Our target is a thioredoxin domain-containing protein from Streptomyces, and our binder is a nanobody. Residues are numbered sequentially along each chain shown.

Target sequence: MNDAAVSGSPAPSNSVRPQLDVWCDLQCPDCTAALADVRALRERYGDRLDIQLRHFPLEKHKHAYAAAQAAEEAAVQGRAWPYVEAVLARTEELGTHGEKLLLDVAGELALDAEELDTALIDGRHLLVVDADQAEGKAIGVTGTPTYVIGSERLDGGKSQEGLRARIEEIADRLLAGQG

Starting binder, our first reference: QVQLVESGGGLVQAGDSLRLSCAASGRTSSIGAMAWFRQAPGKEREFVAAIIWGGVRTYYADSVRGRFTISKDNAKNTVNLRMNSLKSEDTAIYYCAAMEYGSRGALRSPNNYNYWGQGTQVTVSS

Every structure and every change in binding discussed here is a computational model's prediction, not an observation.

## Variant 1: A33→Y and L107→Y

Problem: Do the substitutions A33→Y, in CDR1, and L107→Y, in CDR3, strengthen the predicted binding of the binder to the target? In the reference, A33 only grazes the target's L127, while L107 rests against the target's A131.

Solution: No, predicted binding gets weaker. The model finds no trustworthy placement for this variant, so we can't read new contacts for either tyrosine. One possible reason is size: both side chains grow considerably where the old ones were compact. The pair was tested together, so neither can be blamed alone. The reference stays as it was.

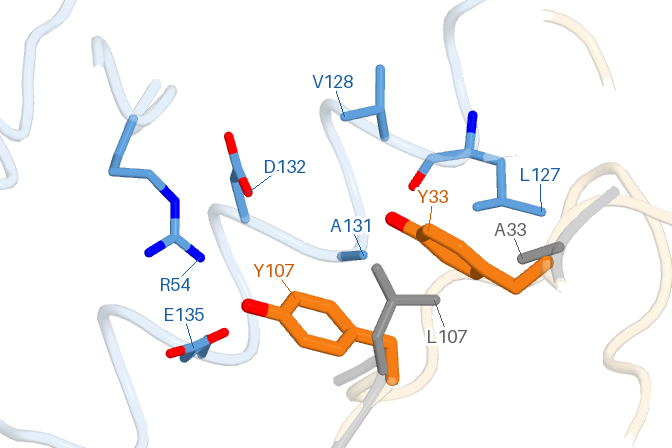
A33→Y and L107→Y, with old side chains in gray, new ones in orange and target residues, including L127 and A131, in blue. These views use one predicted model apiece and draw its polar contacts as dashes; the text follows the consensus of the predictions, so the two can differ.

## Variant 2: G55→N and Y59→F

Problem: What would you expect if G55→N and Y59→F, both in CDR2, were applied to the binder and then tested against the target in the model? G55 makes only slight contact with the target's V76. Y59 hydrogen-bonds to the target's D132.

Solution: Expect stronger binding, probably. N55 now hydrogen-bonds to the target's E72 and touches its V128. F59 gives up the bond to D132 and lies against A131 and E135 instead. The binder shifts slightly, and R57, R65 and Y101 each lose a hydrogen bond. The polar reach of N55 may help pay for that, though the pair isn't separated here. Both substitutions are carried forward.

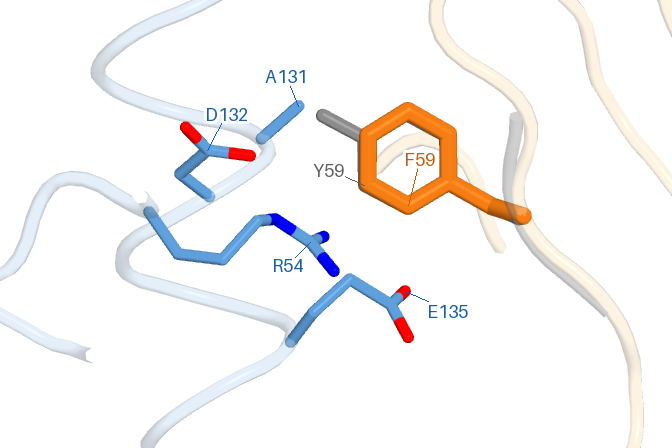
Y59→F beside target residues R54, A131, D132 and E135.

## Variant 3: R57→K, Y59's successor F59→H, Y101→F and G105→S

Problem: If we make R57→K and F59→H in CDR2, with Y101→F and G105→S in CDR3, do we lose predicted affinity? R57 forms salt bridges with the target's E72 and D132 and touches V128, though it also sits near the like-charged R54. F59 lies against A131 and E135, Y101 against R124, and G105 brushes D130.

Solution: Yes, predicted affinity falls, and by a lot. No reliable placement emerges, so the new contacts are unknown. Lysine keeps the positive charge of R57, so charge alone doesn't account for the drop. With four substitutions at once, the cause stays open. None is kept.

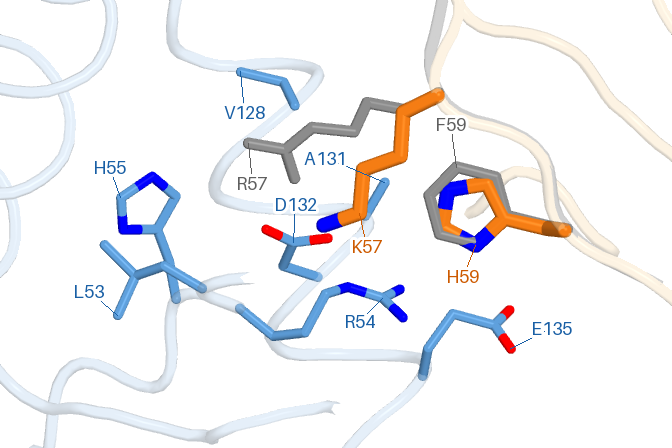
R57→K and F59→H, with target residues including R54, V128, A131 and D132.

## Variant 4: L107→D

Problem: Is L107→D, in CDR3, tolerated without loss of predicted affinity? L107 rests on the target's A131, and this time nothing else changes.

Solution: No, predicted affinity is lost, and the drop is large. The model can't place the variant with confidence, so we don't see where D107 would go. Likely, a charged side chain is a poor replacement for an oily one beside an alanine, at least in this version of the binder. The reference keeps L107.

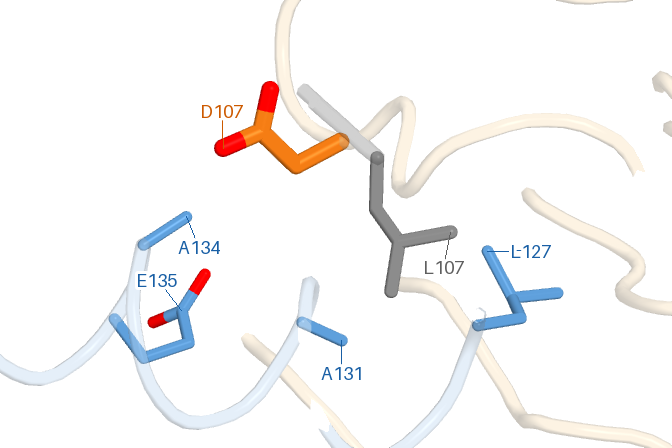
L107→D near target residues L127, A131, A134 and E135.

## Variant 5: R108→F

Problem: Evaluate how R108→F, in CDR3, affects this binder compared with the reference. R108 holds a salt bridge with the target's E135.

Solution: It probably outperforms the reference, with a large predicted gain. F108 settles against the target's A134 and A138, and the binder's framework residue R65 picks up a salt bridge with E135. The plausible reason is that an oily aromatic ring suits two alanines better than a charged side chain does. As the only substitution, R108→F earns the credit here, and it is carried forward.

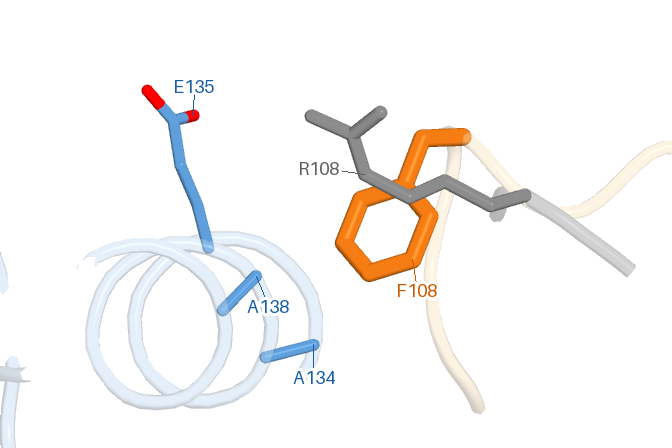
R108→F beside target residues A134, E135 and A138.

## Variant 6: R104→Y and G105→N

Problem: Pick the right word for the predicted binding of the variant with R104→Y and G105→N, neighbors in CDR3: stronger or weaker? R104 forms a salt bridge with the target's D130 and touches L126. G105 hydrogen-bonds to D130 through its backbone.

Solution: Weaker, and by a wide margin in the model. No dependable placement comes out, so the new contacts can't be described. Tyrosine carries no positive charge to answer D130, which may be part of the cost. The share due to N105 is unknown. The reference is unchanged.

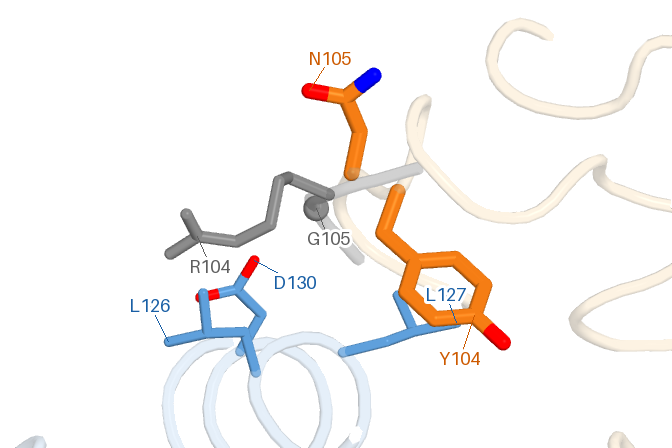
R104→Y and G105→N near target residues L126, L127 and D130.

## Variant 7: V56→E and L107→M

Problem: Do V56→E, in CDR2, and L107→M, in CDR3, strengthen predicted binding to the target? V56 has no lasting contact with the target. L107 now touches both L127 and A131.

Solution: No, predicted binding gets much weaker. The whole binder adopts a different pose. M107 stays near L127 and its backbone bonds to that of the target's D122, but the contact with A131 is gone. E56 still finds no lasting partner. Methionine is oily like leucine, so these contacts don't explain the size of the fall. Neither substitution is kept.

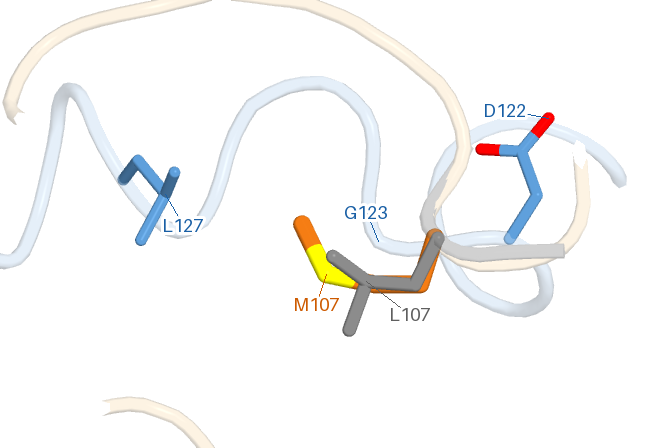
L107→M near target residues D122, G123 and L127.

## Variant 8: S103→P and F108→L

Problem: What would you expect if S103→P and F108→L, both in CDR3, were applied to the binder and then tested against the target in the model? S103 makes slight contact with the target's L127, while F108 lies on A134 and A138.

Solution: Expect much weaker binding, likely. The predicted placement is too uncertain to read contacts from. Leucine is still oily but lacks the flat ring of F108, and proline is more rigid than serine. Either difference could matter, and the pair can't tell us which. F108 and S103 both remain in the reference.

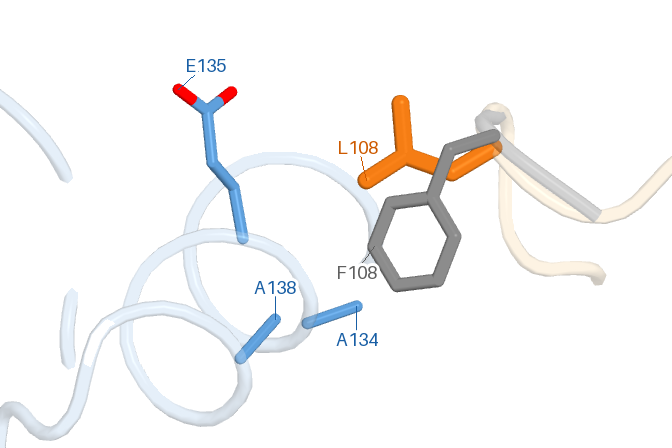
F108→L near target residues A134, E135 and A138.

## Variant 9: R57→Q and R104→N

Problem: If we make R57→Q, in CDR2, and R104→N, in CDR3, do we lose predicted affinity? R57 has salt bridges with the target's E72 and D132 and touches V128, with R54 close by. R104 pairs with D130 and touches L126.

Solution: Yes, predicted affinity falls steeply. The model offers no placement worth trusting. Both new side chains are polar but uncharged, so neither can form the salt bridges its arginine made with the target's acids, which is the likely reason. How the loss divides between the two is unknown. Both arginines stay.

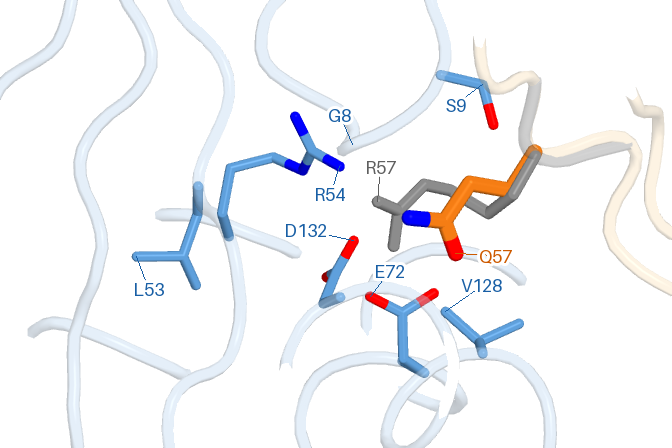
R57→Q with target residues including R54, E72, V128 and D132.

## Variant 10: G105→S and L107→W

Problem: Are G105→S and L107→W, both in CDR3, tolerated without loss of predicted affinity? G105 gives a backbone hydrogen bond to the target's D130, and L107 sits against L127 and A131.

Solution: No, predicted affinity is lost, again by a large amount. The modelled placement is unreliable, so the fate of those contacts is unclear. Tryptophan is oily enough for L127 and A131 but far bulkier than leucine, and that bulk may be the trouble. G105→S may contribute too. The reference stays put.

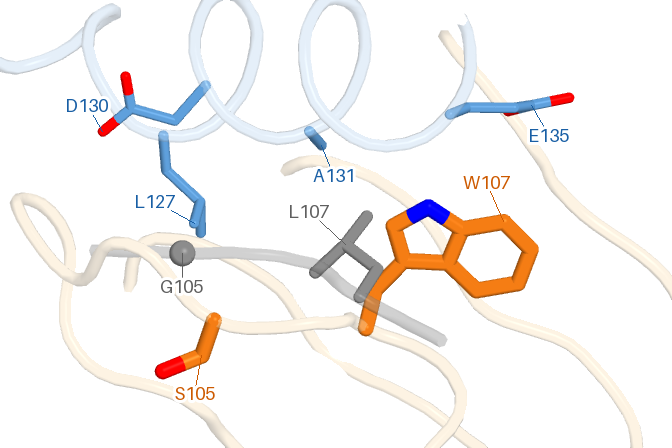
G105→S and L107→W near target residues L127, D130, A131 and E135.

## Variant 11: R57→D and F108→W

Problem: Evaluate how R57→D, in CDR2, and F108→W, in CDR3, affect this binder compared with the reference. R57 pairs with the target's E72 and D132 and touches V128. F108 lies on A134 and A138.

Solution: It probably underperforms the reference, by a wide margin. The binder moves to a different pose, where D57 has no lasting contact and W108 meets I121 and D122 instead of the two alanines. Aspartate reverses the charge that faced E72 and D132, so repulsion is a likely contributor. F108→W changed alongside it, so the blame is shared. Neither is kept.

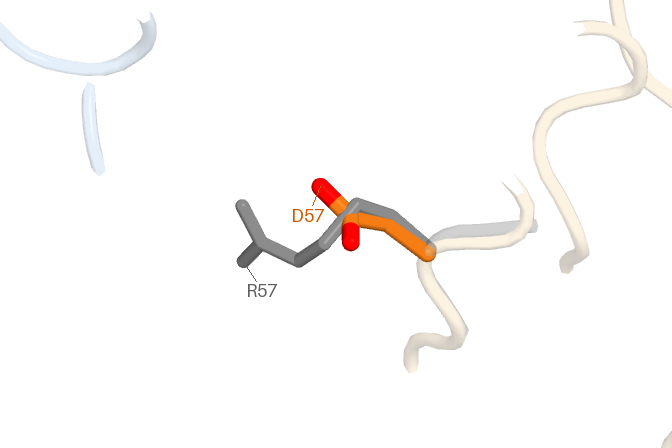
R57→D, with no target residue close enough to be drawn.

## Variant 12: F59→Y

Problem: Pick the right word for the predicted binding of the F59→Y variant: stronger or weaker? This single substitution restores the starting residue in CDR2. F59 rests on the target's A131.

Solution: Neither; about equal, as the model sees it. Y59 keeps the contact with A131 and adds a hydrogen bond to D132. Meanwhile R57 loses its salt bridge with D132 and moves away from R54. The new bond and the lost salt bridge may roughly cancel. The reference keeps F59 for now.

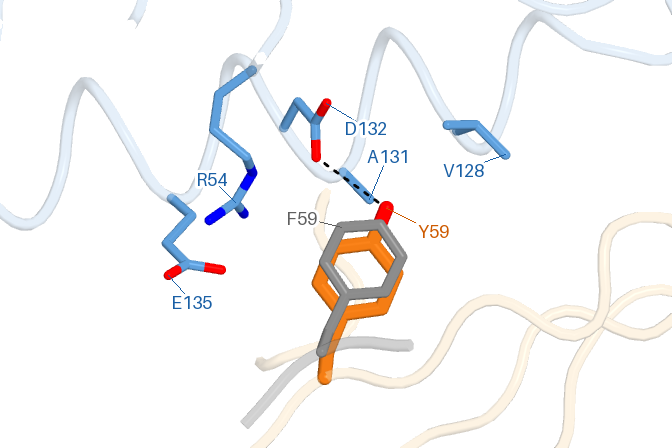
F59→Y near target residues R54, V128, A131, D132 and E135.

## Variant 13: G32→I and R57→P

Problem: Do G32→I, in CDR1, and R57→P, in CDR2, strengthen predicted binding to the target? G32 grazes the target's L127. R57 still pairs with E72 and D132 and touches V128.

Solution: No, predicted binding gets far weaker. No placement can be trusted, so new contacts go undescribed. Proline has no charge to offer E72 or D132, which probably hurts, though I32 arrived at the same time and could also be at fault. The reference keeps G32 and R57.

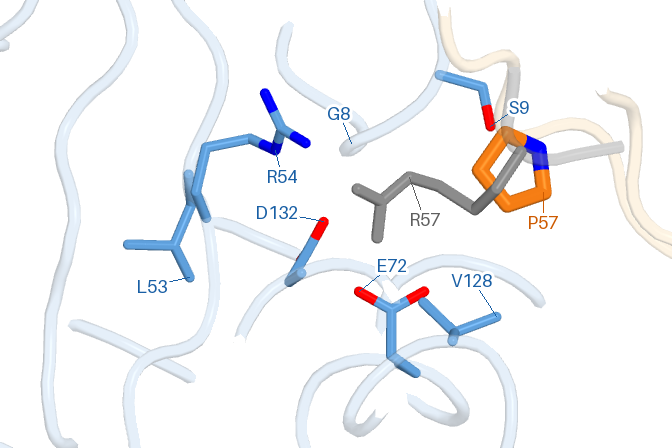
R57→P with target residues including R54, E72, V128 and D132.

## Variant 14: G54→I and F59→Y

Problem: What would you expect if G54→I and F59→Y, both in CDR2, were applied to the binder and then tested against the target in the model? G54 has no lasting contact, and F59 rests on the target's A131.

Solution: Expect stronger binding, probably. I54 now touches the target's R124 and H125, while Y59 keeps A131 and bonds to D132. The pose shifts a little; R57 loses its salt bridge with D132, and G105 its backbone bond to D130. F59→Y alone made almost no difference on this same reference, so I54 likely brings most of the gain, by adding an oily surface where glycine had no side chain. Both are carried forward.

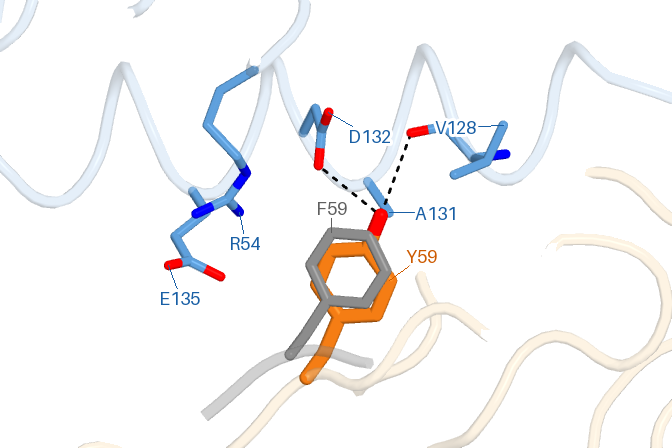
F59→Y near target residues R54, V128, A131, D132 and E135.

## Variant 15: I54→D, R57→L, S103→T and R104→T

Problem: If we make I54→D and R57→L in CDR2, with S103→T and R104→T in CDR3, do we lose predicted affinity? I54 touches the target's R124 and H125. R57 pairs with E72 and touches V128, S103 grazes L127, and R104 pairs with D130 and touches L126.

Solution: Yes, predicted affinity falls sharply. The model settles on no convincing placement. Two arginines that faced acids are gone at once, a likely part of the cost, but four joint substitutions can't be untangled. All four old residues stay.

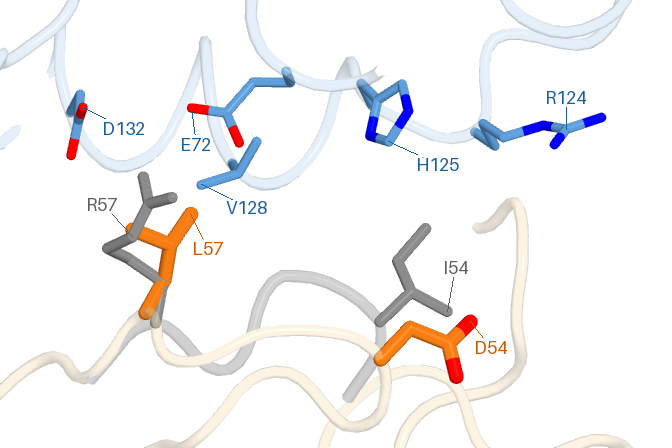
I54→D and R57→L near target residues E72, R124, H125, V128 and D132.

## Variant 16: E100→T, L107→D, F108→R and S109→D

Problem: Are E100→T, L107→D, F108→R and S109→D, all in CDR3, tolerated without loss of predicted affinity? L107 touches the target's L127 and A131. In this reference E100, F108 and S109 have no lasting contact.

Solution: Yes, and predicted affinity even improves. D107 keeps A131, R108 touches A134, T100 grazes L127, and D109 touches nothing lasting. Elsewhere, I52 reaches A131, Y59 rests on D132, and Y101 hydrogen-bonds to D122. F108 had no lasting contact left to lose, which may be why arginine is acceptable again. The contacts don't show why D107 now fits, and no single substitution earns the credit. All four are carried forward.

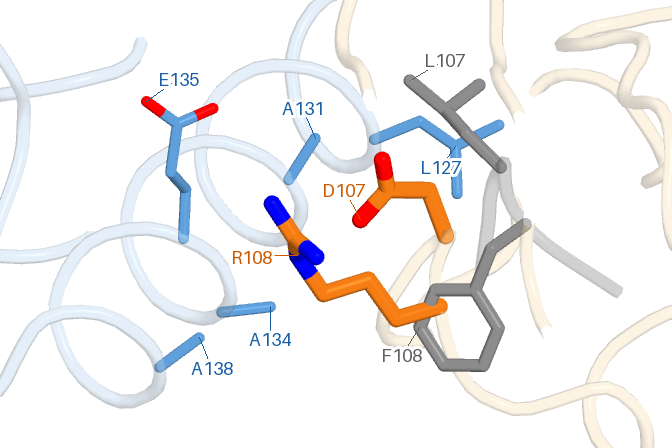
L107→D and F108→R near target residues L127, A131, A134, E135 and A138.

## Variant 17: V56→D and Y101→R

Problem: Evaluate how V56→D, in CDR2, and Y101→R, in CDR3, affect this binder compared with the reference. V56 grazes the target's G8. Y101 hydrogen-bonds to D122 and lies against R124.

Solution: It probably underperforms the reference, by a large margin. The pose is different: R101 forms a salt bridge with E135, and D56 has no lasting contact. An arginine would meet like charge beside R124, which may favor the move. V56→D could also contribute. Neither is kept.

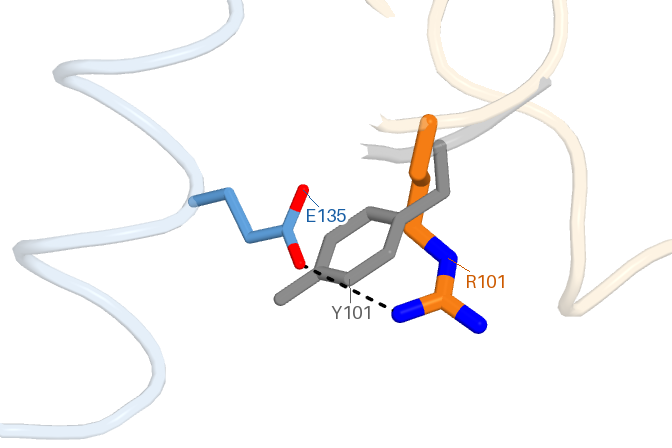
Y101→R near target residue E135.

## Variant 18: Y59→R and G105→A

Problem: Pick the right word for the predicted binding of the variant with Y59→R, in CDR2, and G105→A, in CDR3: stronger or weaker? Y59 hydrogen-bonds to D132 and to the backbone of V128 on the target, and touches A131, D132 and E135. G105 bonds to D130 through its backbone.

Solution: Weaker, by a wide margin in the model. R59 gains salt bridges with D132 and E135, yet both it and R57 now sit near the target's R54, and that crowding of positive charge is a likely cost. I52, N55 and Y101 each lose a contact. A105 keeps the backbone bond, but its effect isn't isolated. The reference stands.

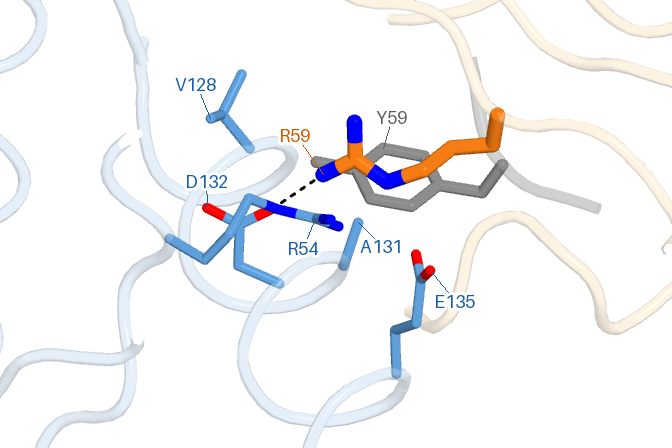
Y59→R near target residues R54, V128, A131, D132 and E135.

## What this target wants from a binder

The best design overall is variant 16, predicted to bind far more strongly than the start. Positions 59 and 108 have returned to their starting residues; I54, N55, T100, D107 and D109 are new.

Final binder: QVQLVESGGGLVQAGDSLRLSCAASGRTSSIGAMAWFRQAPGKEREFVAAIIWINVRTYYADSVRGRFTISKDNAKNTVNLRMNSLKSEDTAIYYCAAMTYGSRGADRDPNNYNYWGQGTQVTVSS

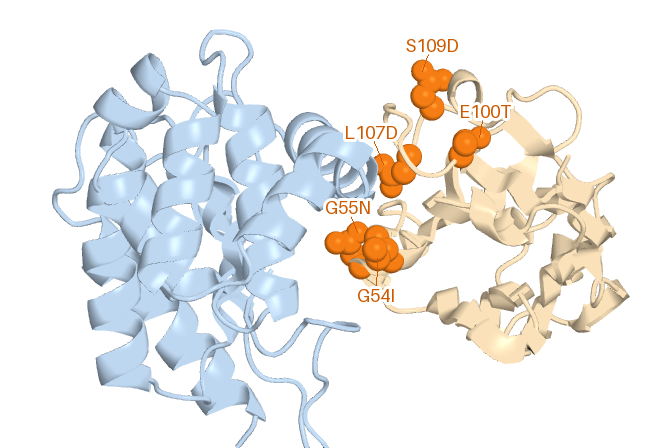
The whole final complex, target in pale blue and binder in pale orange, with side chains that differ from the start as orange spheres.

The predictions favor a binder that combines oily contacts with well-placed positive charge. The target offers L126, L127, V128, A131 and A134, interspersed with the acids E72, D130 and D132. I52 and M99 meet the oily part and were never varied.

At 57 and 104, keep arginine: it faces E72 and D130 respectively. Every replacement coincided with a large predicted loss, though always alongside other substitutions. At 59, tyrosine and phenylalanine look interchangeable, while histidine and arginine appeared only in losing combinations. At 54, an oily side chain is favored, and at 55, asparagine, which reaches E72 and H125 in the final design. At 101, tyrosine is the safe choice, and at 105, glycine, though neither was tested alone.

Positions 107 and 108 depend on their surroundings. Aspartate at 107 loses badly alone but belongs to the best design; phenylalanine at 108 gains strongly alone, yet arginine later returns in a better combination. Retest these two whenever their neighbors change. Avoid giving up the arginines that face acids, adding positive charge near R54, or placing bulky aromatics at 107.